Edits to a minibinder against an AsnC family transcriptional regulator

Target, an AsnC family transcriptional regulator from Bacteroidota: MKGIDKVDEKIITLLKKDAKLSINEISNQVGMSKTPVHQRIKKLEKTGIIEKYVAIINDKKLNDAMFIFCTVSLDVQKLKEIELFKKEILKLPEVLECYLMGGANDFLLKVMVKNLEDYHQFSSGKLAALENVNQIKSTFVLDVVKSN

Starting minibinder, 94 residues: MSEKEEKKEIVLRNLKRALRLAQYMLKNGDADPQAVEELLMLVQGIINQAYGVLSDEEIKEFKKELAKIKENGPLVALEKLEILIKKIKEAVER

This is the structural model for those sequences.
Amino acid sequence: MKGIDKVDEKIITLLKKDAKLSINEISNQVGMSKTPVHQRIKKLEKTGIIEKYVAIINDKKLNDAMFIFCTVSLDVQKLKEIELFKKEILKLPEVLECYLMGGANDFLLKVMVKNLEDYHQFSSGKLAALENVNQIKSTFVLDVVKSN
Amino acid sequence: MSEKEEKKEIVLRNLKRALRLAQYMLKNGDADPQAVEELLMLVQGIINQAYGVLSDEEIKEFKKELAKIKENGPLVALEKLEILIKKIKEAVER
Repeated sequence: MKGIDKVDEKIITLLKKDAKLSINEISNQVGMSKTPVHQRIKKLEKTGIIEKYVAIINDKKLNDAMFIFCTVSLDVQKLKEIELFKKEILKLPEVLECYLMGGANDFLLKVMVKNLEDYHQFSSGKLAALENVNQIKSTFVLDVVKSN
Repeated sequence: MSEKEEKKEIVLRNLKRALRLAQYMLKNGDADPQAVEELLMLVQGIINQAYGVLSDEEIKEFKKELAKIKENGPLVALEKLEILIKKIKEAVER
């Protein structure tokens, strides 16, 4: 990527694994003193390469939240209908992720709900009620084996 | 917690979720063919997840029962599926 070097790449890799690493720890691992490491991190933040810092929560330990992956097909795949669907999905808090797919299905959604009956109501009510939705296919997540 | 105990907990949680959905659908008279098929696939996945928690013989019998349930129309399949989920849950709890 333009504007970042090998040291920047290593800093990014370290922060991806543990964002709570001290400047000292990062400095030792990249072989650079603290001041230029700090300056590089500040630049990565200012340029938006480091977008934000967030905690990843163990939902199994916190609550009984469930994930469902949902594929959606539209009847008509024109720009207007695709953009309308995108706008409607943004209004649905149950939808964590939505991807426009290059394949047989138009969209792939990652949905989070507290229970399956809520998902049933969401898919048959909110999602199925959207204009131009042809088919919805749900695949339930039984266990999260790996996540970032 | 041991690896087996963790697996048992996950399987039981998924069975409770599947059972609650089945009961919700029956209570509301909602035997939509697609929704019943998705519930069948969920239960199939849970049975597969239960290796090491249930005996191989129990898993084989539950898979056989599930296959027979799929031969029915949606409402009958849903009714039988609720019963099967309870049976699997009891077997895991033992």

The site combined a target helix bearing Leu116, Glu117 and His120 with a strand bearing Ser138 and Phe140, which led into a loop at Leu142. Target Asp64 and Met66 lay alongside. The binder met this surface with its first two helices and the loop between them. All structures and outcomes described here were computed, by predicting each complex and assessing its interface, and none was measured.

The first design put tyrosine in place of binder Leu21, lysine in place of Pro33, histidine in place of Ala35 and aspartate in place of Glu38. Leu21, on helix 1, had rested against target Leu116 and His120. On helix 2, Pro33 had no lasting contact, Ala35 grazed target His120, and Glu38 engaged target Ser138 and Phe140. Predicted affinity was higher, and this became the parent sequence. Tyr21 added a hydrogen bond to target His120, while His35 lay against that ring and bonded to target Ser123. These additions probably helped, though no edit was isolated.

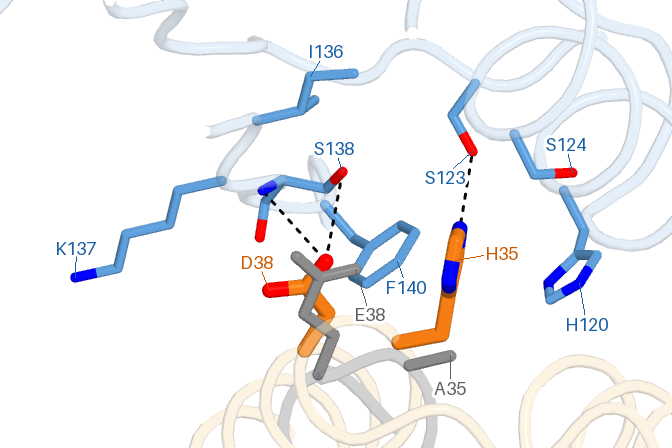
Aspartate in place of Glu38 and histidine in place of Ala35 near target His120, Ser123 and Ser138, with old side chains gray, new ones orange and target residues blue. Dashes in these pictures mark polar contacts in a single prediction; some don't hold up in repeat predictions, and the text doesn't count them.

Next came phenylalanine in place of Tyr24 and asparagine in place of Asp38. Tyr24, on helix 1, had touched target Glu117 and His120 and bonded to Gln121, while Asp38 bonded to target Ser138. Predicted affinity was about the same, and the parent sequence stayed. Those hydrogen bonds disappeared, as did the one from His35 to target Ser123, suggesting they were dispensable here. Phe24 kept the ring contacts.

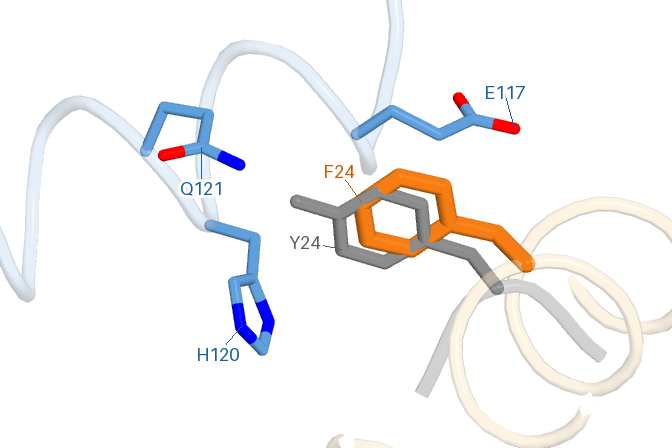
Phenylalanine in place of Tyr24, beside target Glu117, His120 and Gln121.

Another design had tryptophan in place of Glu6, leucine in place of Tyr24, asparagine in place of Met25 and phenylalanine in place of Ile46. Tyr24 and Met25 had flanked target His120, Ile46 grazed target Leu142, and Glu6 had no regular partner. Predicted affinity was far lower. The complex could not be modelled reliably, so no contacts explain the drop.

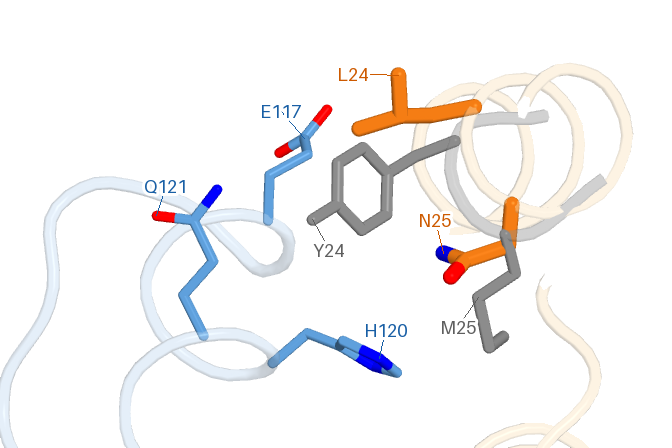
Leucine in place of Tyr24 and asparagine in place of Met25, overlaid on the parent's pose by target Glu117, His120 and Gln121.

Histidine in place of Glu6 came with valine in place of both Leu42 and Gly45. The latter two, on helix 2, had respectively touched target Phe140 and skimmed target Leu142. The result was lower predicted affinity. Both valines reached target Leu142, but Asp38 loosened from target Ser138. Valine's branching suits helices poorly, which may have outweighed the added contact.

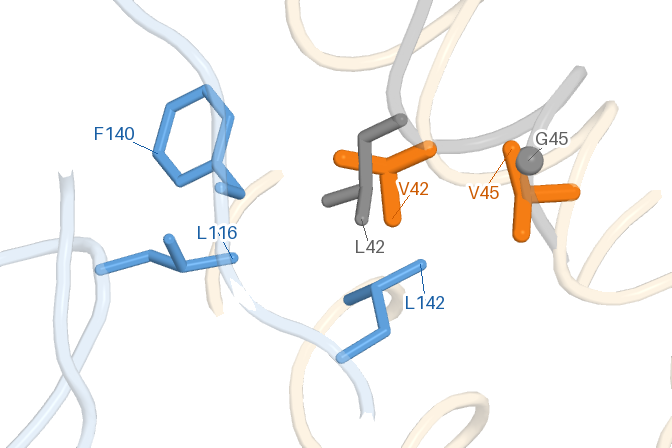
Valine in place of Leu42 and Gly45, facing target Leu116, Phe140 and Leu142.

On helix 1, lysine went in place of Glu6, tyrosine in place of Arg20 and arginine in place of Tyr21. Arg20 had formed a salt bridge with target Glu117, and Tyr21 lay against target Leu116 and His120. Predicted affinity fell sharply. Tyr20 found no steady partner, and although Arg21 bonded to target His120, binder Tyr24, Met25 and Asp30 lost interactions with it. The missing bridge and a charge beside nonpolar surface were both plausible causes.

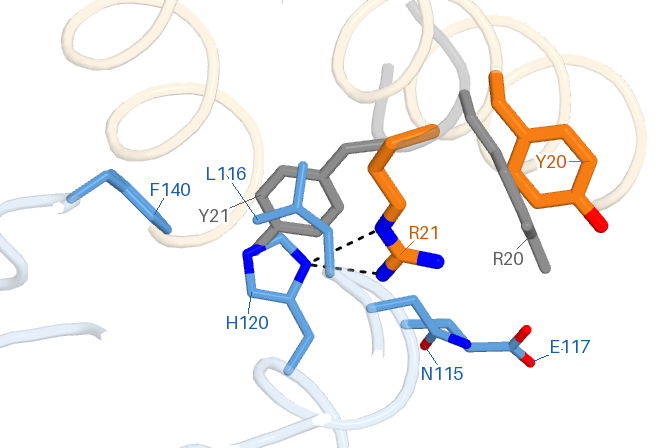
Arginine in place of Tyr21 and tyrosine in place of Arg20, near target Leu116, Glu117 and His120.

Aspartate in place of Arg17 was paired with threonine in place of Met25. Arg17, on helix 1, had made a salt bridge and a backbone hydrogen bond with target Asp64, while Met25 touched target His120. Modelled affinity was lower. Asp17 retained only contact with target Met66, Thr25 disengaged, and hydrogen bonds elsewhere were lost. Placing an acid near target Asp64 may have caused repulsion.

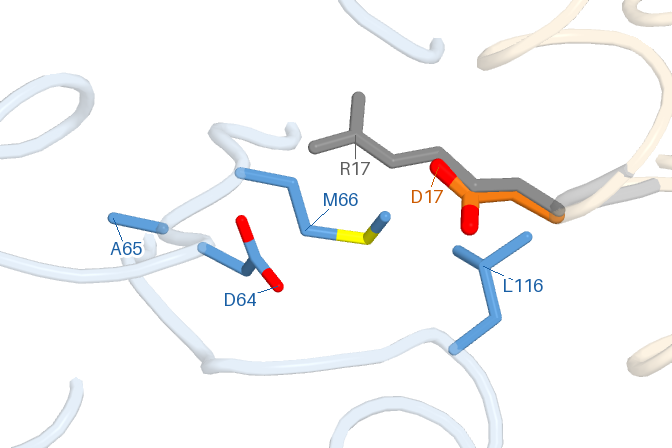
Aspartate in place of Arg17, by target Asp64, Ala65 and Met66.

A further design carried lysine in place of Arg13, alanine in place of Arg17 and phenylalanine in place of Asp30. Arg13 had only brushed target Asp64, the partner of Arg17, and Asp30 bonded to target His120 from the loop. Predicted affinity hardly moved, and the edits were not kept. Lys13 took over the salt bridge, possibly compensating for Arg17. Phe30 leaned on target His120, which lost its bond to Tyr21 and its contact with Met25.

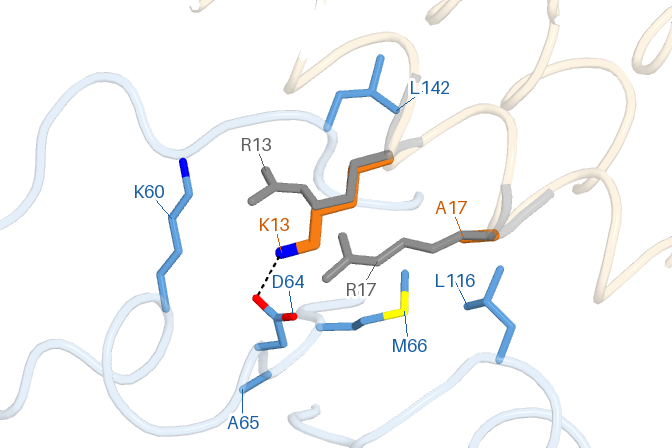
Alanine in place of Arg17 and lysine in place of Arg13, near target Lys60, Asp64 and Met66.

Threonine in place of Met25 returned, with aspartate in place of Gln34 and tyrosine in place of His35. Met25 and His35 had bordered target His120, and Gln34 and His35 bonded to target Gln135 and Ser123, respectively. These edits lowered predicted affinity. Tyr35 bonded to target Ser124 instead, Thr25 and Asp34 had no stable partners, and Tyr24 and Asp30 lost interactions with target His120. A looser enclosure of that histidine may have contributed.

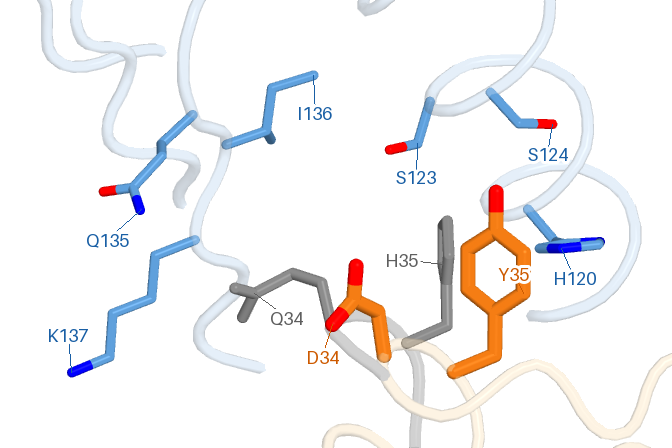
Tyrosine in place of His35 and aspartate in place of Gln34, near target His120, Ser124 and Gln135.

Isoleucine went in place of Asn14 and histidine in place of Asp38. Asn14, on helix 1, had hydrogen-bonded to the backbone of target Leu142, and Asp38 to target Ser138. Computed affinity came out lower. Ile14 still touched target Leu142, but its side chain could not hydrogen-bond, while His38 kept the bond to the Ser138 backbone. Since position 38 had earlier shed its bonds harmlessly, Asn14 seemed the likelier loss.

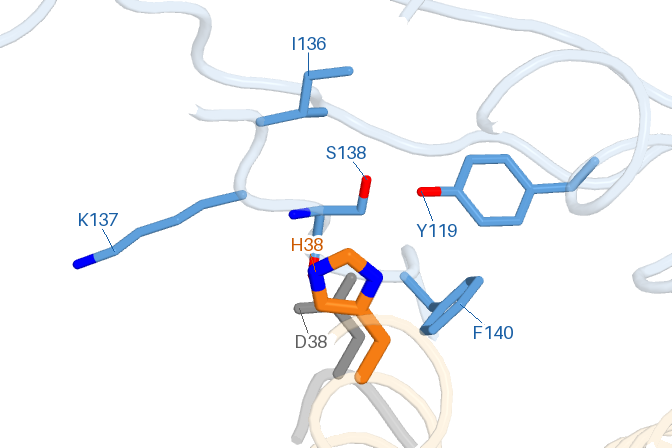
Histidine in place of Asp38, beside target Ser138 and Phe140.

One design combined histidine in place of Tyr24, glutamine in place of Met25, tryptophan in place of Asp38 and isoleucine in place of Leu42. The first pair had contacted target His120, the second target Phe140. With predicted affinity essentially unchanged, the parent sequence remained. Trp38 spread across target Tyr119, His120, Ser123 and Phe140, and Ile42 reached target Leu116, perhaps offsetting weaker contact from positions 24 and 25.

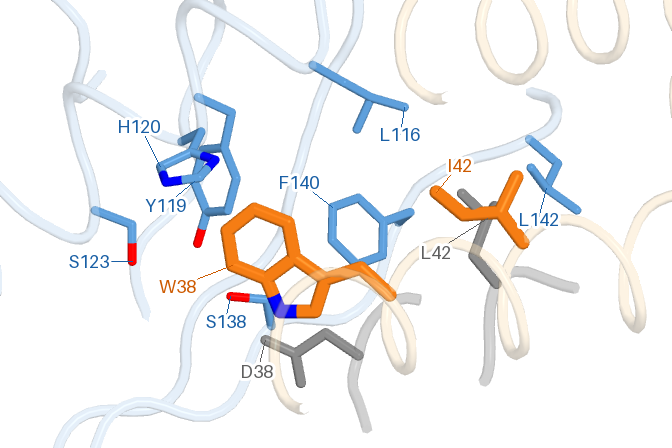
Tryptophan in place of Asp38 and isoleucine in place of Leu42, near target Leu116, Tyr119 and Phe140.

Valine in place of Ile10 accompanied phenylalanine in place of Tyr21. Ile10 had skimmed target Leu142 and Asp143, and Tyr21 bonded to target His120. Affinity was predicted to be lower. Val10 touched target Asp143, while Phe21 kept its packing without the bond, and Met25, His35 and Asp38 lost interactions. The hydroxyl may have helped organize this region, although an earlier design had lost its bond without net cost.

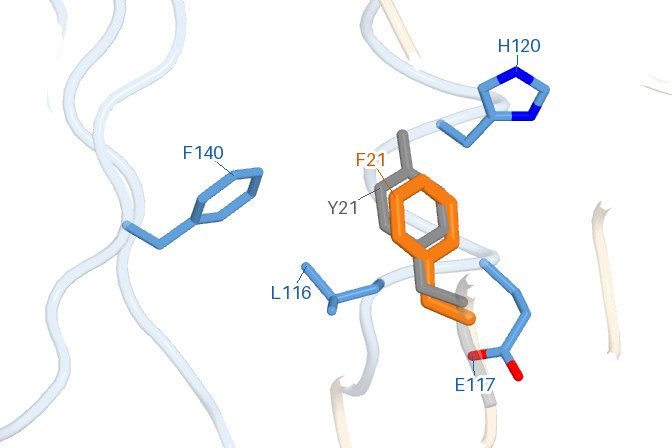
Phenylalanine in place of Tyr21, near target Leu116, His120 and Phe140.

Serine in place of Asp30 was tried with phenylalanine in place of Leu42 and alanine in place of Leu78. Asp30 had bonded to target His120, Leu42 touched target Phe140, and Leu78 sat on helix 4, off the interface. Predicted affinity rose, making this the new parent sequence. Phe42 spanned target Leu116, Phe140 and Leu142, Tyr21 also reached Phe140, and Ser30 stayed against target His120. Fuller coverage of the hydrophobic patch was a likely reason, though the edits were not separated.

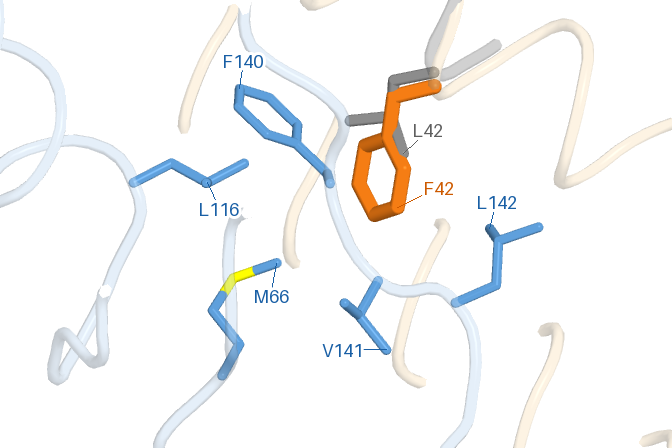
Phenylalanine in place of Leu42, facing target Leu116, Phe140 and Leu142.

The next design put phenylalanine in place of Arg17, methionine in place of Tyr21 and tryptophan in place of Phe42. Arg17 had held target Asp64 and Ala65, while the two rings shared target Leu116 and Phe140. Predicted affinity was much lower. No dependable arrangement of the complex emerged, so the cause could not be traced among these central positions.

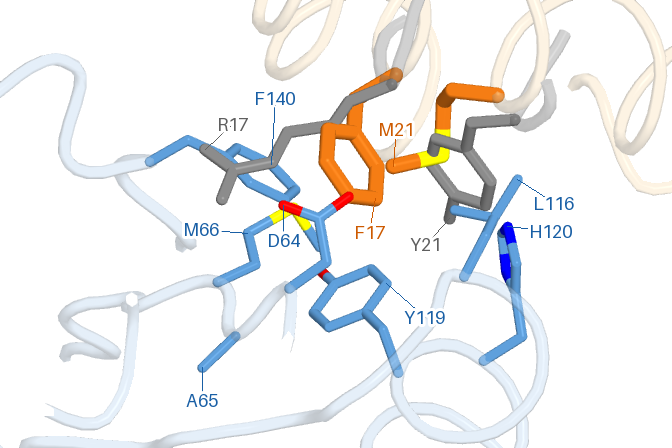
Methionine in place of Tyr21 and phenylalanine in place of Arg17, shown with target Asp64, Met66, Leu116 and His120.

Methionine in place of Phe42 came with leucine in place of Gly45. Phe42 had covered the hydrophobic patch, and Gly45 lay at its edge by target Leu142. A large drop in predicted affinity followed. Met42 reached the same target residues and Leu45 only grazed Leu142, so the contacts explained little. A flexible chain may have filled the patch less well than a flat ring.

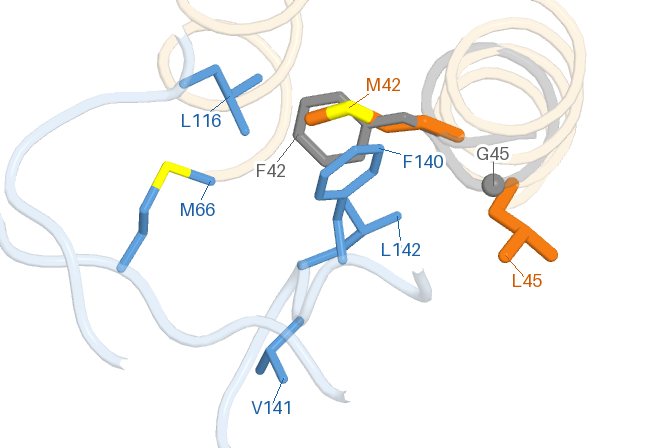
Methionine in place of Phe42 and leucine in place of Gly45, by target Leu116, Phe140 and Leu142.

Asparagine went in place of Asp32, leucine in place of Gln34 and serine in place of His35. Loop residue Asp32 and nearby Gln34 had made only glancing contacts, whereas His35 touched target His120 and bonded to Ser123. Modelled affinity declined. Ser35 still met target His120 but lacked the bond, and Tyr24 and Met25 drew away from that histidine. The smaller side chain may have supported this cluster less well.

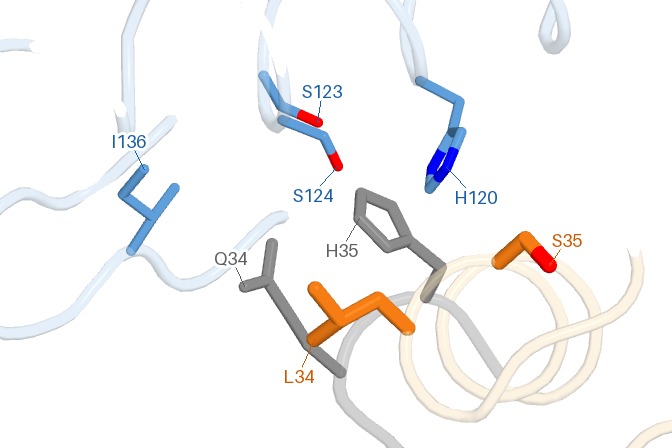
Serine in place of His35 and leucine in place of Gln34, near target His120, Ser123 and Ser124.

Another combination was glutamate in place of Gln34, leucine in place of His35 and methionine in place of Phe42. Gln34 had brushed target Ser123, His35 bonded to it, and Phe42 occupied the hydrophobic patch. Predicted affinity was far lower. Met42 kept the same partners, but Leu35 could not form the bond, and Tyr21 lost target His120 and Phe140. Both designs with Met42 fell steeply, which implicated it without isolating it.

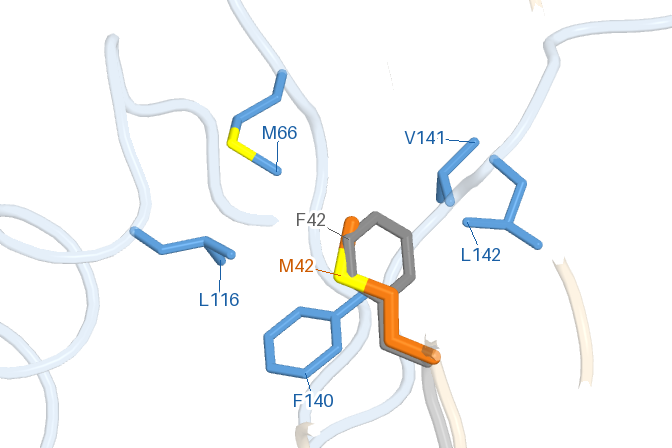
Methionine in place of Phe42, facing target Leu116, Phe140 and Leu142.

Phenylalanine in place of Ile10 joined leucine in place of Tyr21, tyrosine in place of Phe42 and alanine in place of Gly45. Ile10 had touched target Asp143, both rings met target Phe140, and Gly45 skimmed target Leu142. This gave lower predicted affinity. Tyr42 retained the patch, but Leu21 neither reached target Phe140 nor bonded to His120, and Asn14 lost its backbone bond. Those losses may have outweighed new hydrogen bonds at the rim.

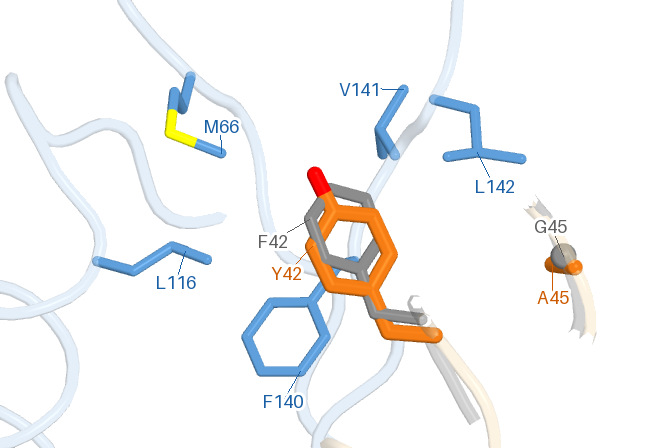
Tyrosine in place of Phe42 and alanine in place of Gly45, by target Leu116, Phe140 and Leu142.

Asparagine in place of Gly29 was paired with glutamate in place of Asp38, restoring the starting residue there. Gly29, in the loop, had no steady contact, and Asp38 lay against target Ser138 and Phe140. Predicted affinity was higher, and both edits were kept. Glu38 bonded to target Tyr119 and the Ser138 backbone, His35 also reached Tyr119, and Gln34 bonded to target Ser123. Glutamate's extra length probably helped, though Asn29, still off the target, could have influenced the loop.

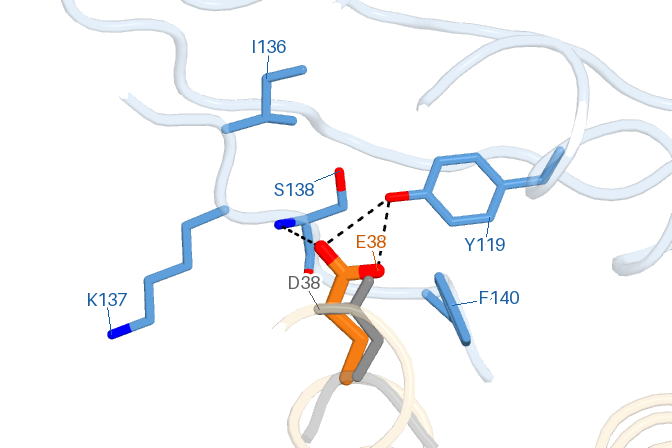
Glutamate in place of Asp38, near target Tyr119, Ser138 and Phe140.

That design was the best overall, with a confidently modelled interface and far higher predicted affinity than the start. It carried the new residues Tyr21, Asn29, Ser30, Lys33, His35, Phe42 and Ala78.

Final sequence: MSEKEEKKEIVLRNLKRALRYAQYMLKNNSADKQHVEELLMFVQGIINQAYGVLSDEEIKEFKKELAKIKENGPLVAAEKLEILIKKIKEAVER

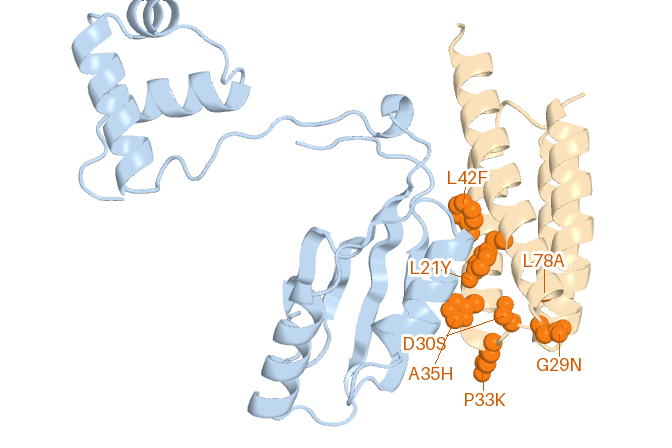
The final complex, with the target pale blue, the binder pale orange and side chains that differ from the start as orange spheres.

The predictions favored aromatic rings at binder positions 21 and 42: phenylalanine at 42 over target Leu116, Phe140 and Leu142, and tyrosine at 21 linking that patch to target His120. They also favored surrounding His120 with binder Tyr24, Met25 and His35 and, in the final setting, reaching target Tyr119 with glutamate at 38. At the other end, they favored asparagine at 14 for the target backbone and a positive side chain, at 17 or possibly 13, for target Asp64.

Designs with lower predicted affinity suggested avoiding an acid at binder position 17, methionine or valine at 42, and replacements for Tyr21, His35 or Gly45. Positions 24, 30 and 38 accepted some variety. Because every design combined edits, these preferences for individual positions remained inferences.